Q: The target is a DUF2591 domain-containing protein from Enterobacteriaceae.

Target sequence: MSKVTMKVAELSGSALDYAVDRAIHGERYSERLSLIRTAGDSFRPSSSWSKCGLLLENYQIFLEPPHDVHRLNYGEDGKPKGCWETFESWHATVSTRVAEKPPVNDVFQSGGPYRGEGENPQQAICRAIASIGGDEIEIPKELLKQGGAS

Starting minibinder: SISEEEYKKGIEEVKKLIETDPKSKKLFGNMSPKDRKKFKRLLDKFDKGVDKLSEKEKDDLIILMLDLYLAPKLRKIIDPLIDVLLQ

Modelled complex:
Amino acid sequence: MSKVTMKVAELSGSALDYAVDRAIHGERYSERLSLIRTAGDSFRPSSSWSKCGLLLENYQIFLEPPHDVHRLNYGEDGKPKGCWETFESWHATVSTRVAEKPPVNDVFQSGGPYRGEGENPQQAICRAIASIGGDEIEIPKELLKQGGAS
Amino acid sequence: SISEEEYKKGIEEVKKLIETDPKSKKLFGNMSPKDRKKFKRLLDKFDKGVDKLSEKEKDDLIILMLDLYLAPKLRKIIDPLIDVLLQ
Repeated sequence: MSKVTMKVAELSGSALDYAVDRAIHGERYSERLSLIRTAGDSFRPSSSWSKCGLLLENYQIFLEPPHDVHRLNYGEDGKPKGCWETFESWHATVSTRVAEKPPVNDVFQSGGPYRGEGENPQQAICRAIASIGGDEIEIPKELLKQGGAS
Repeated sequence: SISEEEYKKGIEEVKKLIETDPKSKKLFGNMSPKDRKKFKRLLDKFDKGVDKLSEKEKDDLIILMLDLYLAPKLRKIIDPLIDVLLQ
């Protein structure tokens, strides 16, 4: 099975679904099972709200939509000038869920936050969860062919 | 690997937990009606013997069991069952 090392932040489609499945199940289950699940239609959280919704229910997720921010900047004369900045993508931040109910501040000491950015909420959420497994992952080339081009 | 008697006991416990354990019920209920029916059918075949399942049926059952992986009580039970199916 041929594989390509890819950045999790750049994954989409079936490759992103595969990375999510690997992050959830870890090394316990074979890559073959993850390939079967994500090459078919069994597990597509990056494009299915029903599967993505299960992730929302099981992880601590903060989700931020695209938005404009009005910032007050100070010029060389010291006078305030307003300007608009546009954040064009969805952002998700995921903390690992703790098995016991610890104080809230312990969540950040145990792991996370894991972050993802995407064109839609599912992509952002999936990239954030997939990054729990690391910033890079080896992706079977079979999953890169389904989109046709690059 | 666990014995046939042991995995049949695990199968019965899976059937019990999807009816009685709140998290397990929720995850099973999130399956489509078609997948719930398929899961029960394949689980019944597995109970008759792992050799009664085709390779595709073993893969299908594993895929459905992984949908329940986030239920803590089920995770401990389905891990050894998946090991049997992968033999």

A: Every structure and binding change here is a computational prediction, not an observation.

Q: Is I62L/I63V predicted to be a neutral change for binding?

A: No, it's detrimental. In the binder's fourth helix, Ile62 rests against the target's Leu33, while Ile63 lies against Ile36 and Arg37 and makes a backbone hydrogen bond to that arginine. The variant cannot be placed reliably. Both replacements stay hydrophobic, so shape may matter, but the contacts don't reveal the cause.

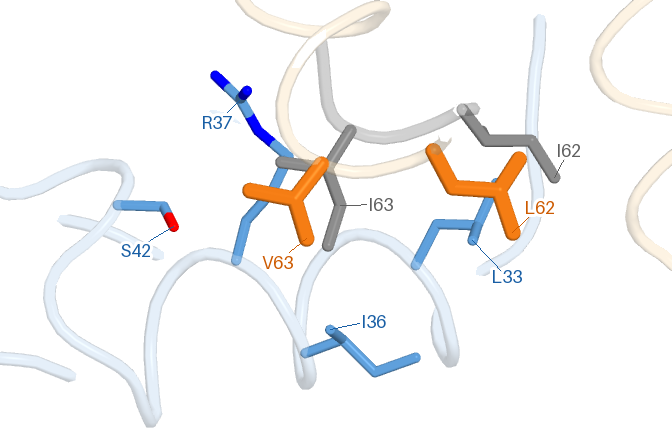
I62L/I63V near target residues Leu33, Ile36 and Arg37, with old side chains gray, new ones orange and the target's residues blue. Throughout, dashed lines are the polar contacts of just the one model drawn; the text counts only contacts that most of the models share.

Q: Does the Y69Q/I82E variant still hold onto the target as well as before?

A: Yes, about as well, by prediction. The binder's Tyr69, in helix four, leans on the target's His25 and Tyr29, and Ile82, in helix five, also meets Tyr29. Both new side chains hydrogen-bond to Tyr29, whose hydroxyl suits polar partners, and Glu82 stays nestled against it. These bonds may offset the lost ring. The starting design remains the current lead.

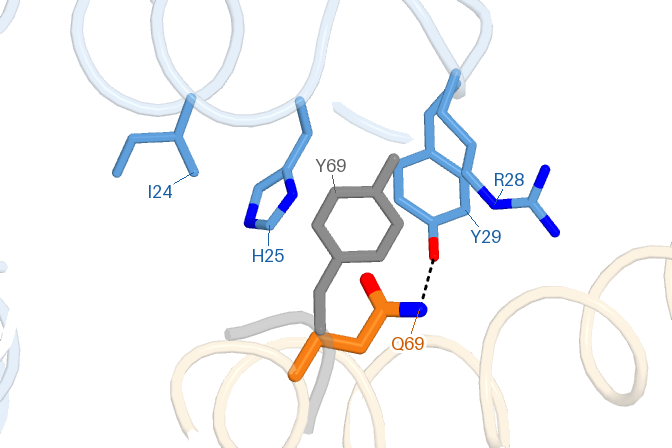
Y69Q beside the target's His25 and Tyr29.

Q: After K23R/L70R, does the binder bind more or less avidly?

A: Less avidly, the model suggests. The binder's Lys23, in helix two, only grazes the target's Asn58, while Leu70, in helix four, sits against it. No dependable bound arrangement emerges. A long, charged arginine may fit poorly in the leucine's place, though either replacement could be responsible.

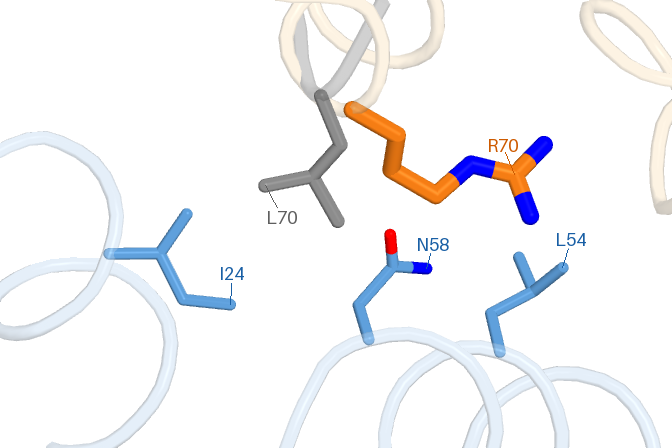
L70R near the target's Leu54 and Asn58, with the variant laid onto the earlier design's pose.

Q: Is I63L/D79G expected to leave binding unchanged?

A: No, it's detrimental, and the binder's position becomes uncertain. Besides reshaping residue 63, it removes Asp79 from helix five, where that residue forms a salt bridge with the target's Arg28 and a hydrogen bond with Tyr29. Glycine has no side chain for either job and tends to loosen helices.

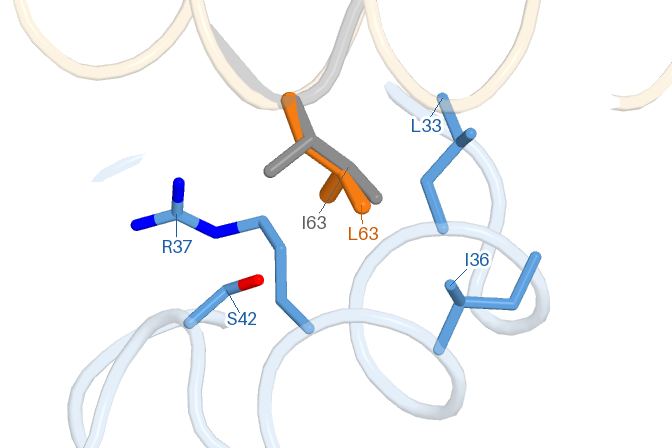
I63L near the target's Ile36 and Arg37, with the variant superimposed on the earlier design's pose.

Q: With D79N alone, does the binder hold on as well as the current lead?

A: No, it is predicted to hold on less well, with no clear binding mode. Asparagine is about the size of aspartate and can still hydrogen-bond, but it is uncharged. That suggests the negative charge facing the target's Arg28 matters.

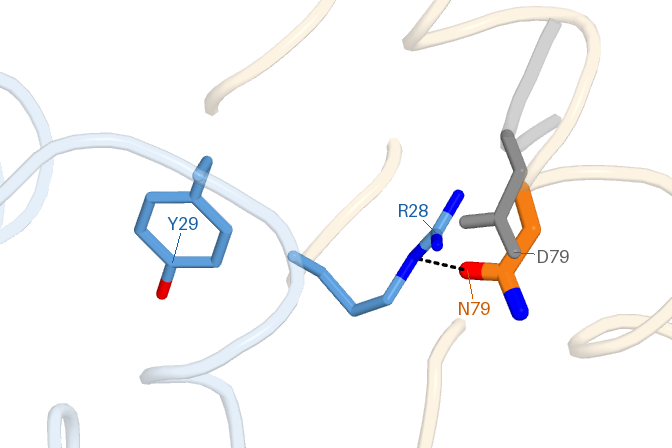
D79N beside the target's Arg28 and Tyr29.

Q: Does Y69L/D79K make binding more or less avid?

A: Less avid, going by the prediction, which gives no trustworthy placement. Leucine removes the binder's ring beside the target's His25 and Tyr29, and lysine brings a positive charge toward Arg28. Repulsion there would fit the other results at position 79, although Leu69 may contribute.

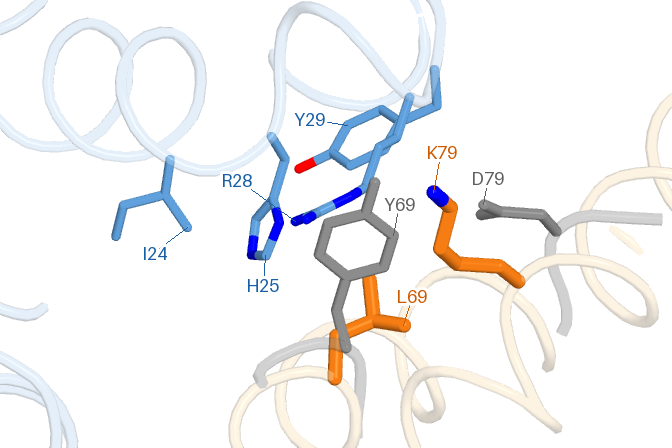
Y69L/D79K near the target's His25, Arg28 and Tyr29.

Q: Is L66W/L70Q neutral in the model?

A: No, it's detrimental. In helix four, the binder's Leu66 sits among the target's His25, Tyr29 and Arg37, with Leu70 a turn away against Asn58. The variant's docking is unresolved. Tryptophan may crowd the first site, or glutamine may weaken nonpolar contact at the second.

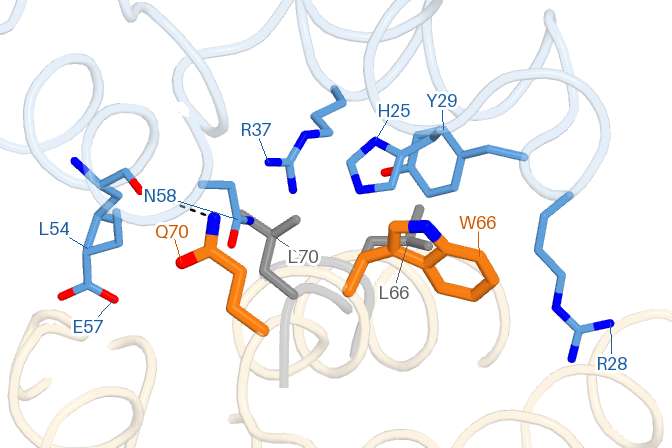
L66W/L70Q among the target's His25, Tyr29, Arg37 and Asn58.

Q: Does the L66K/Y69W variant keep its hold on the target?

A: Yes, about as well as the current lead, as modelled. The binder's Lys66 still lies along the target's His25 and Arg37 and adds a hydrogen bond to the Arg28 backbone. Trp69 keeps the His25 contact, but both positions lose Tyr29. Lysine's hydrocarbon stem can plausibly stand in for leucine. With no gain, the starting design stays.

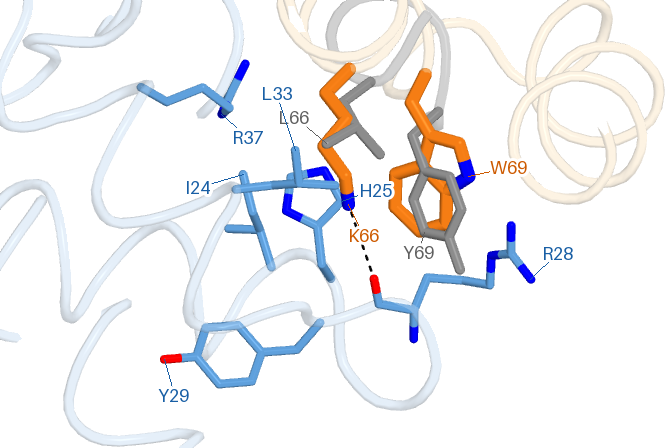
L66K/Y69W near the target's His25, Arg28, Tyr29 and Arg37.

Q: After L27Y/I63S, is binding more or less avid?

A: Far more avid, by prediction. In helix two, the binder's Leu27 simply rests on the target's Leu54. Tyr27 keeps that contact and adds hydrogen bonds to the Leu54 backbone and Asn58. Ser63 retains its contact and backbone bond with Arg37 but gives up Ile36, which the binder's Asp59 now meets. The added bonds and a smaller residue at 63 may both help. This pair becomes the current lead.

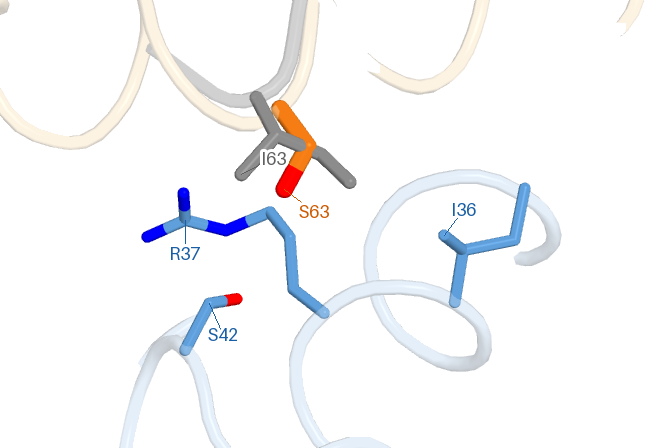
I63S beside the target's Ile36 and Arg37.

Q: Is N30S/D35L a neutral change, as predicted?

A: No, it's strongly detrimental, leaving no reliable complex. The binder's Asn30, in helix two, hydrogen-bonds to the target's Ser50 backbone and nestles against Ser50 and Leu54. Asp35, in helix three, merely brushes the target's Ser42. Serine shortens the reach of one and leucine removes the charge of the other, and this design cannot separate the effects.

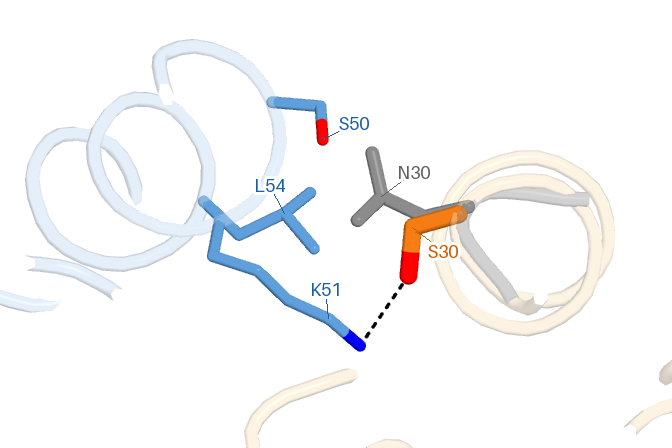
N30S near the target's Ser50, Lys51 and Leu54.

Q: Does N30K/I82L hold on as well as the current lead?

A: No, its predicted hold is far weaker and its placement uncertain. Lysine replaces the binder's compact Asn30 with a long, positive side chain near the target's Lys51, which could repel it. Leu82 also changes the shape offered to the target's Tyr29, so the blame is unclear.

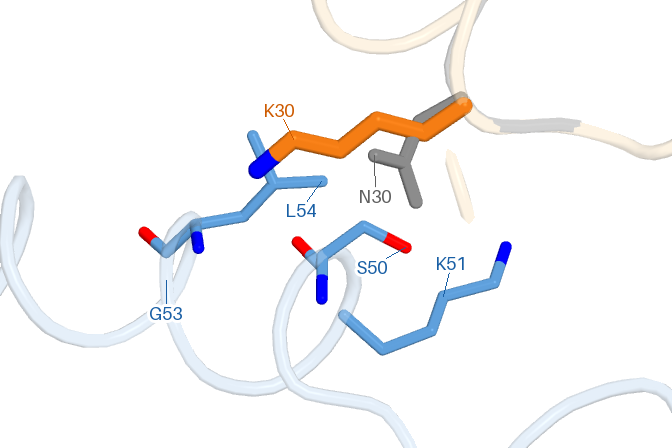
N30K near the target's Ser50, Lys51 and Leu54, with the variant laid onto the earlier design's pose.

Q: With Y69W/D79P, is the binder more or less avid?

A: Far less avid, the model indicates, and it finds no convincing fit. The binder's Tyr69 contacts the target's His25 in the current lead, and tryptophan was tolerated there alongside L66K. Proline is the likelier culprit, since it removes Asp79's bonds to the target's Arg28 and Tyr29 and could distort helix five.

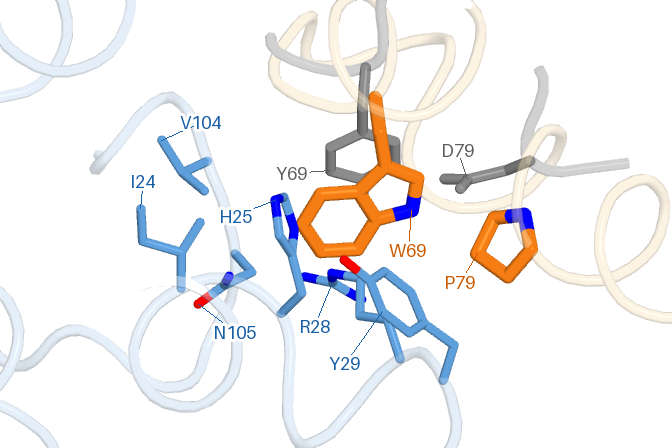
Y69W/D79P near the target's His25, Arg28 and Tyr29.

Q: Is K26I/Y27R computed to be neutral?

A: No, it's detrimental. In helix two, the binder's Lys26 touches the target's Leu54 and forms a salt bridge with Glu57, whereas Ile26 makes no lasting contact. Arg27 takes over the bridge but loses the tyrosine's links to Leu54 and Asn58. The binder shifts, and its Asn30 leaves the target's Ser50 and Leu54. A new hydrogen bond from its Ser63 to Arg37 apparently cannot compensate.

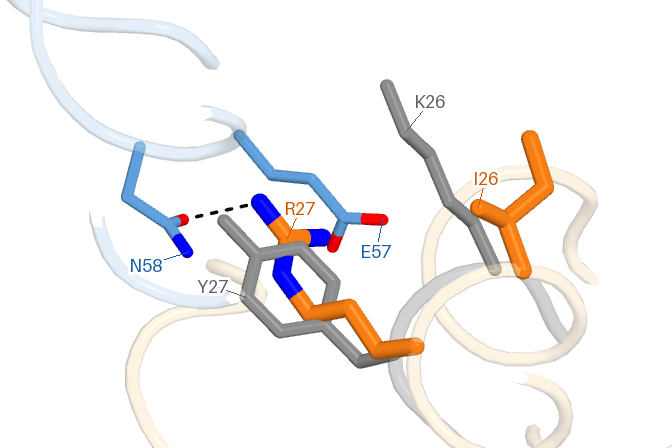
K26I/Y27R near the target's Glu57 and Asn58, with the old binder laid onto the new pose.

Q: With N30S alone, does the binder hold on as well as before?

A: Yes, and even better, by prediction. The binder's Ser30 trades the asparagine's contacts with the target's Ser50 and Leu54 for a hydrogen bond to Lys51, whose amino group suits a hydroxyl partner. This becomes the current lead. It also points to D35L, alone or in combination, as the trouble in N30S/D35L.

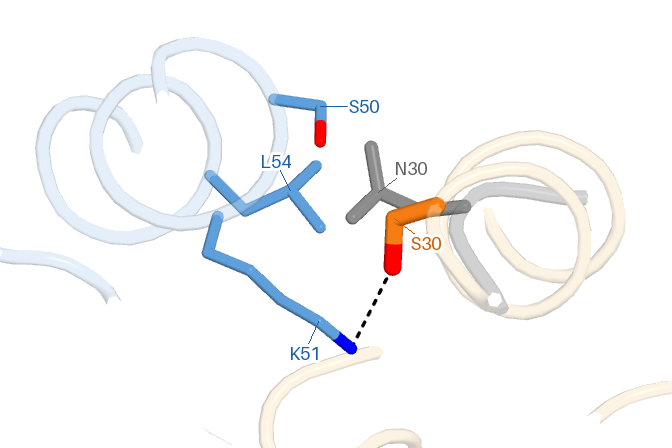
N30S beside the target's Ser50, Lys51 and Leu54.

Q: After D59S, does it bind more or less avidly?

A: Far less avidly, according to the model, with no dependable pose. In helix four, the binder's Asp59 forms a salt bridge with the target's Arg32 and touches Ile36. Serine is shorter and uncharged, so it probably sacrifices both.

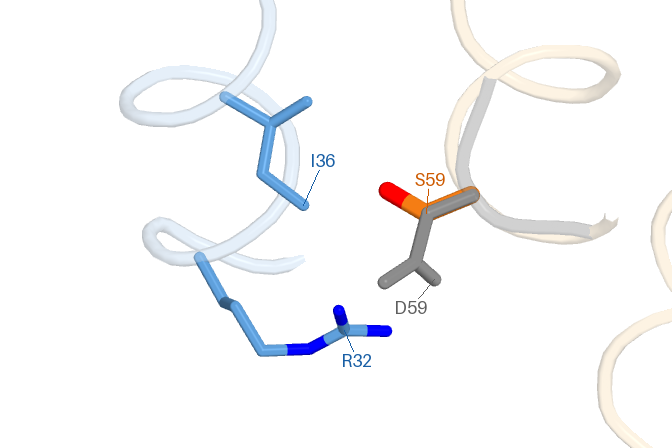
D59S near the target's Arg32 and Ile36, with the variant overlaid on the earlier design's pose.

Q: Is Y27D/Y69R predicted to be neutral?

A: No, it's strongly beneficial. The binder's Asp27 keeps the contact with the target's Leu54 and the hydrogen bond to Asn58, losing the bond to the Leu54 backbone. Where Tyr69 only touches His25, Arg69 hydrogen-bonds to it and also lies against Tyr29, using both its polar tip and its long stem.

Elsewhere, the binder's Lys23 swaps a salt bridge with the target's Glu57 for hydrogen bonds to that residue's backbone and Asn58, and its Asp35 pairs with Lys51. Its Lys26 leaves Leu54, and its Asp59 loses the Arg32 bridge. The gain may come from this wider rearrangement, so neither replacement gets sole credit. Both enter the current lead.

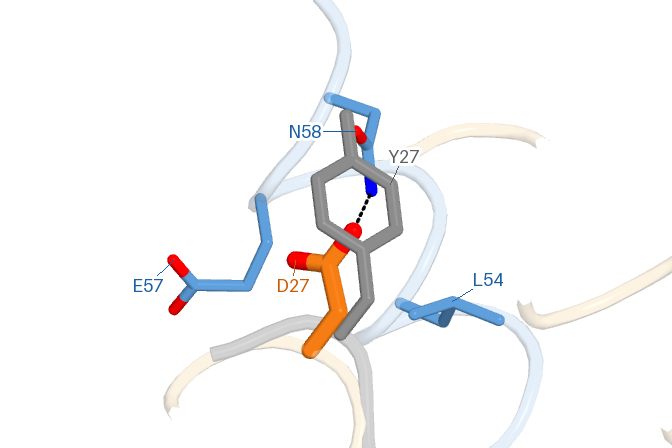
Y27D near the target's Leu54, Glu57 and Asn58, with the old binder laid onto the new pose.

Q: Does the L66Y/L70W variant hold on as well as that?

A: No, its modelled hold is far weaker. The binder's Tyr66 stays among the target's His25, Tyr29 and Arg37, but trades a backbone hydrogen bond to His25 for a bond to the backbone of the target's Ser30. Trp70 keeps Asn58 and exchanges Leu54 for the target's Ile24, Leu55 and Tyr59. The binder shifts and its Asp59 regains Arg32, but helix two loses contacts with Glu57 and Leu54. The bulky rings may pry that helix away.

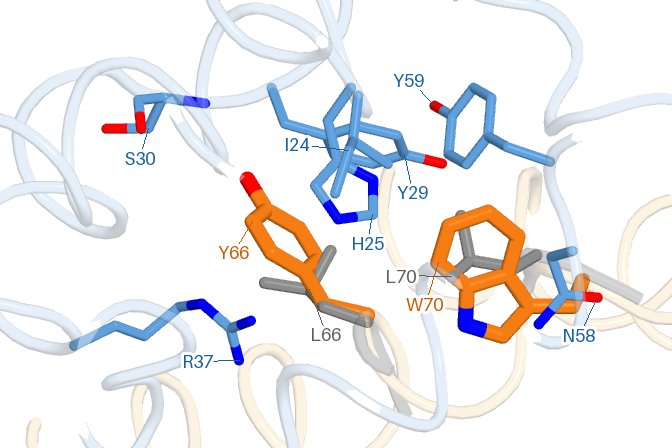
L66Y/L70W among the target's Ile24, His25, Tyr29, Ser30, Arg37, Asn58 and Tyr59.

Q: Which design comes out best overall?

A: The one carrying L27D/N30S/I63S/Y69R. It is predicted to bind far better than the start, with a confidently modelled interface.

Its sequence: SISEEEYKKGIEEVKKLIETDPKSKKDFGSMSPKDRKKFKRLLDKFDKGVDKLSEKEKDDLISLMLDLRLAPKLRKIIDPLIDVLLQ

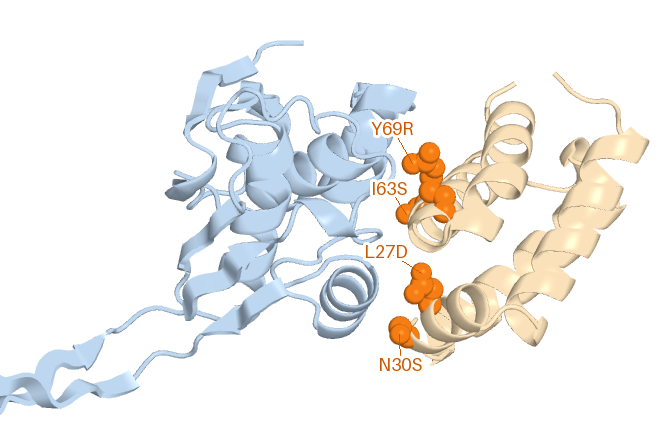
The final complex, with the target pale blue, the binder pale orange and side chains that differ from the start as orange spheres.

Q: What does this target want from a binder?

A: The predictions favor a modest hydrophobic center surrounded by polar and charged groups. On the binder's fourth helix, Ile62 covers the target's Leu33, Leu66 sits among His25, Tyr29 and Arg37, and Leu70 meets Leu54 and Asn58. Small Ser63 beside Arg37 and long Arg69 against His25 and Tyr29 suit the best design, though each arrived with a partner replacement.

They also favor acidic binder residues near the target's basic ones: Asp67 with Arg37 and Lys51, Asp35 with Lys51, and Asp79 and Asp83 by Arg28. Asp59 is worth keeping, even though its Arg32 bridge is dispensable. On helix two, the preference is for lysines at 23 and 26 facing the target's Glu57, a hydrogen-bonding partner for Asn58 at 27, and serine at 30.

Avoid replacing the binder's Asp79 or shortening Asp59 to serine. Be wary of leucine at 35, large rings at 66 and any replacement of Leu70, although those warnings come from paired changes.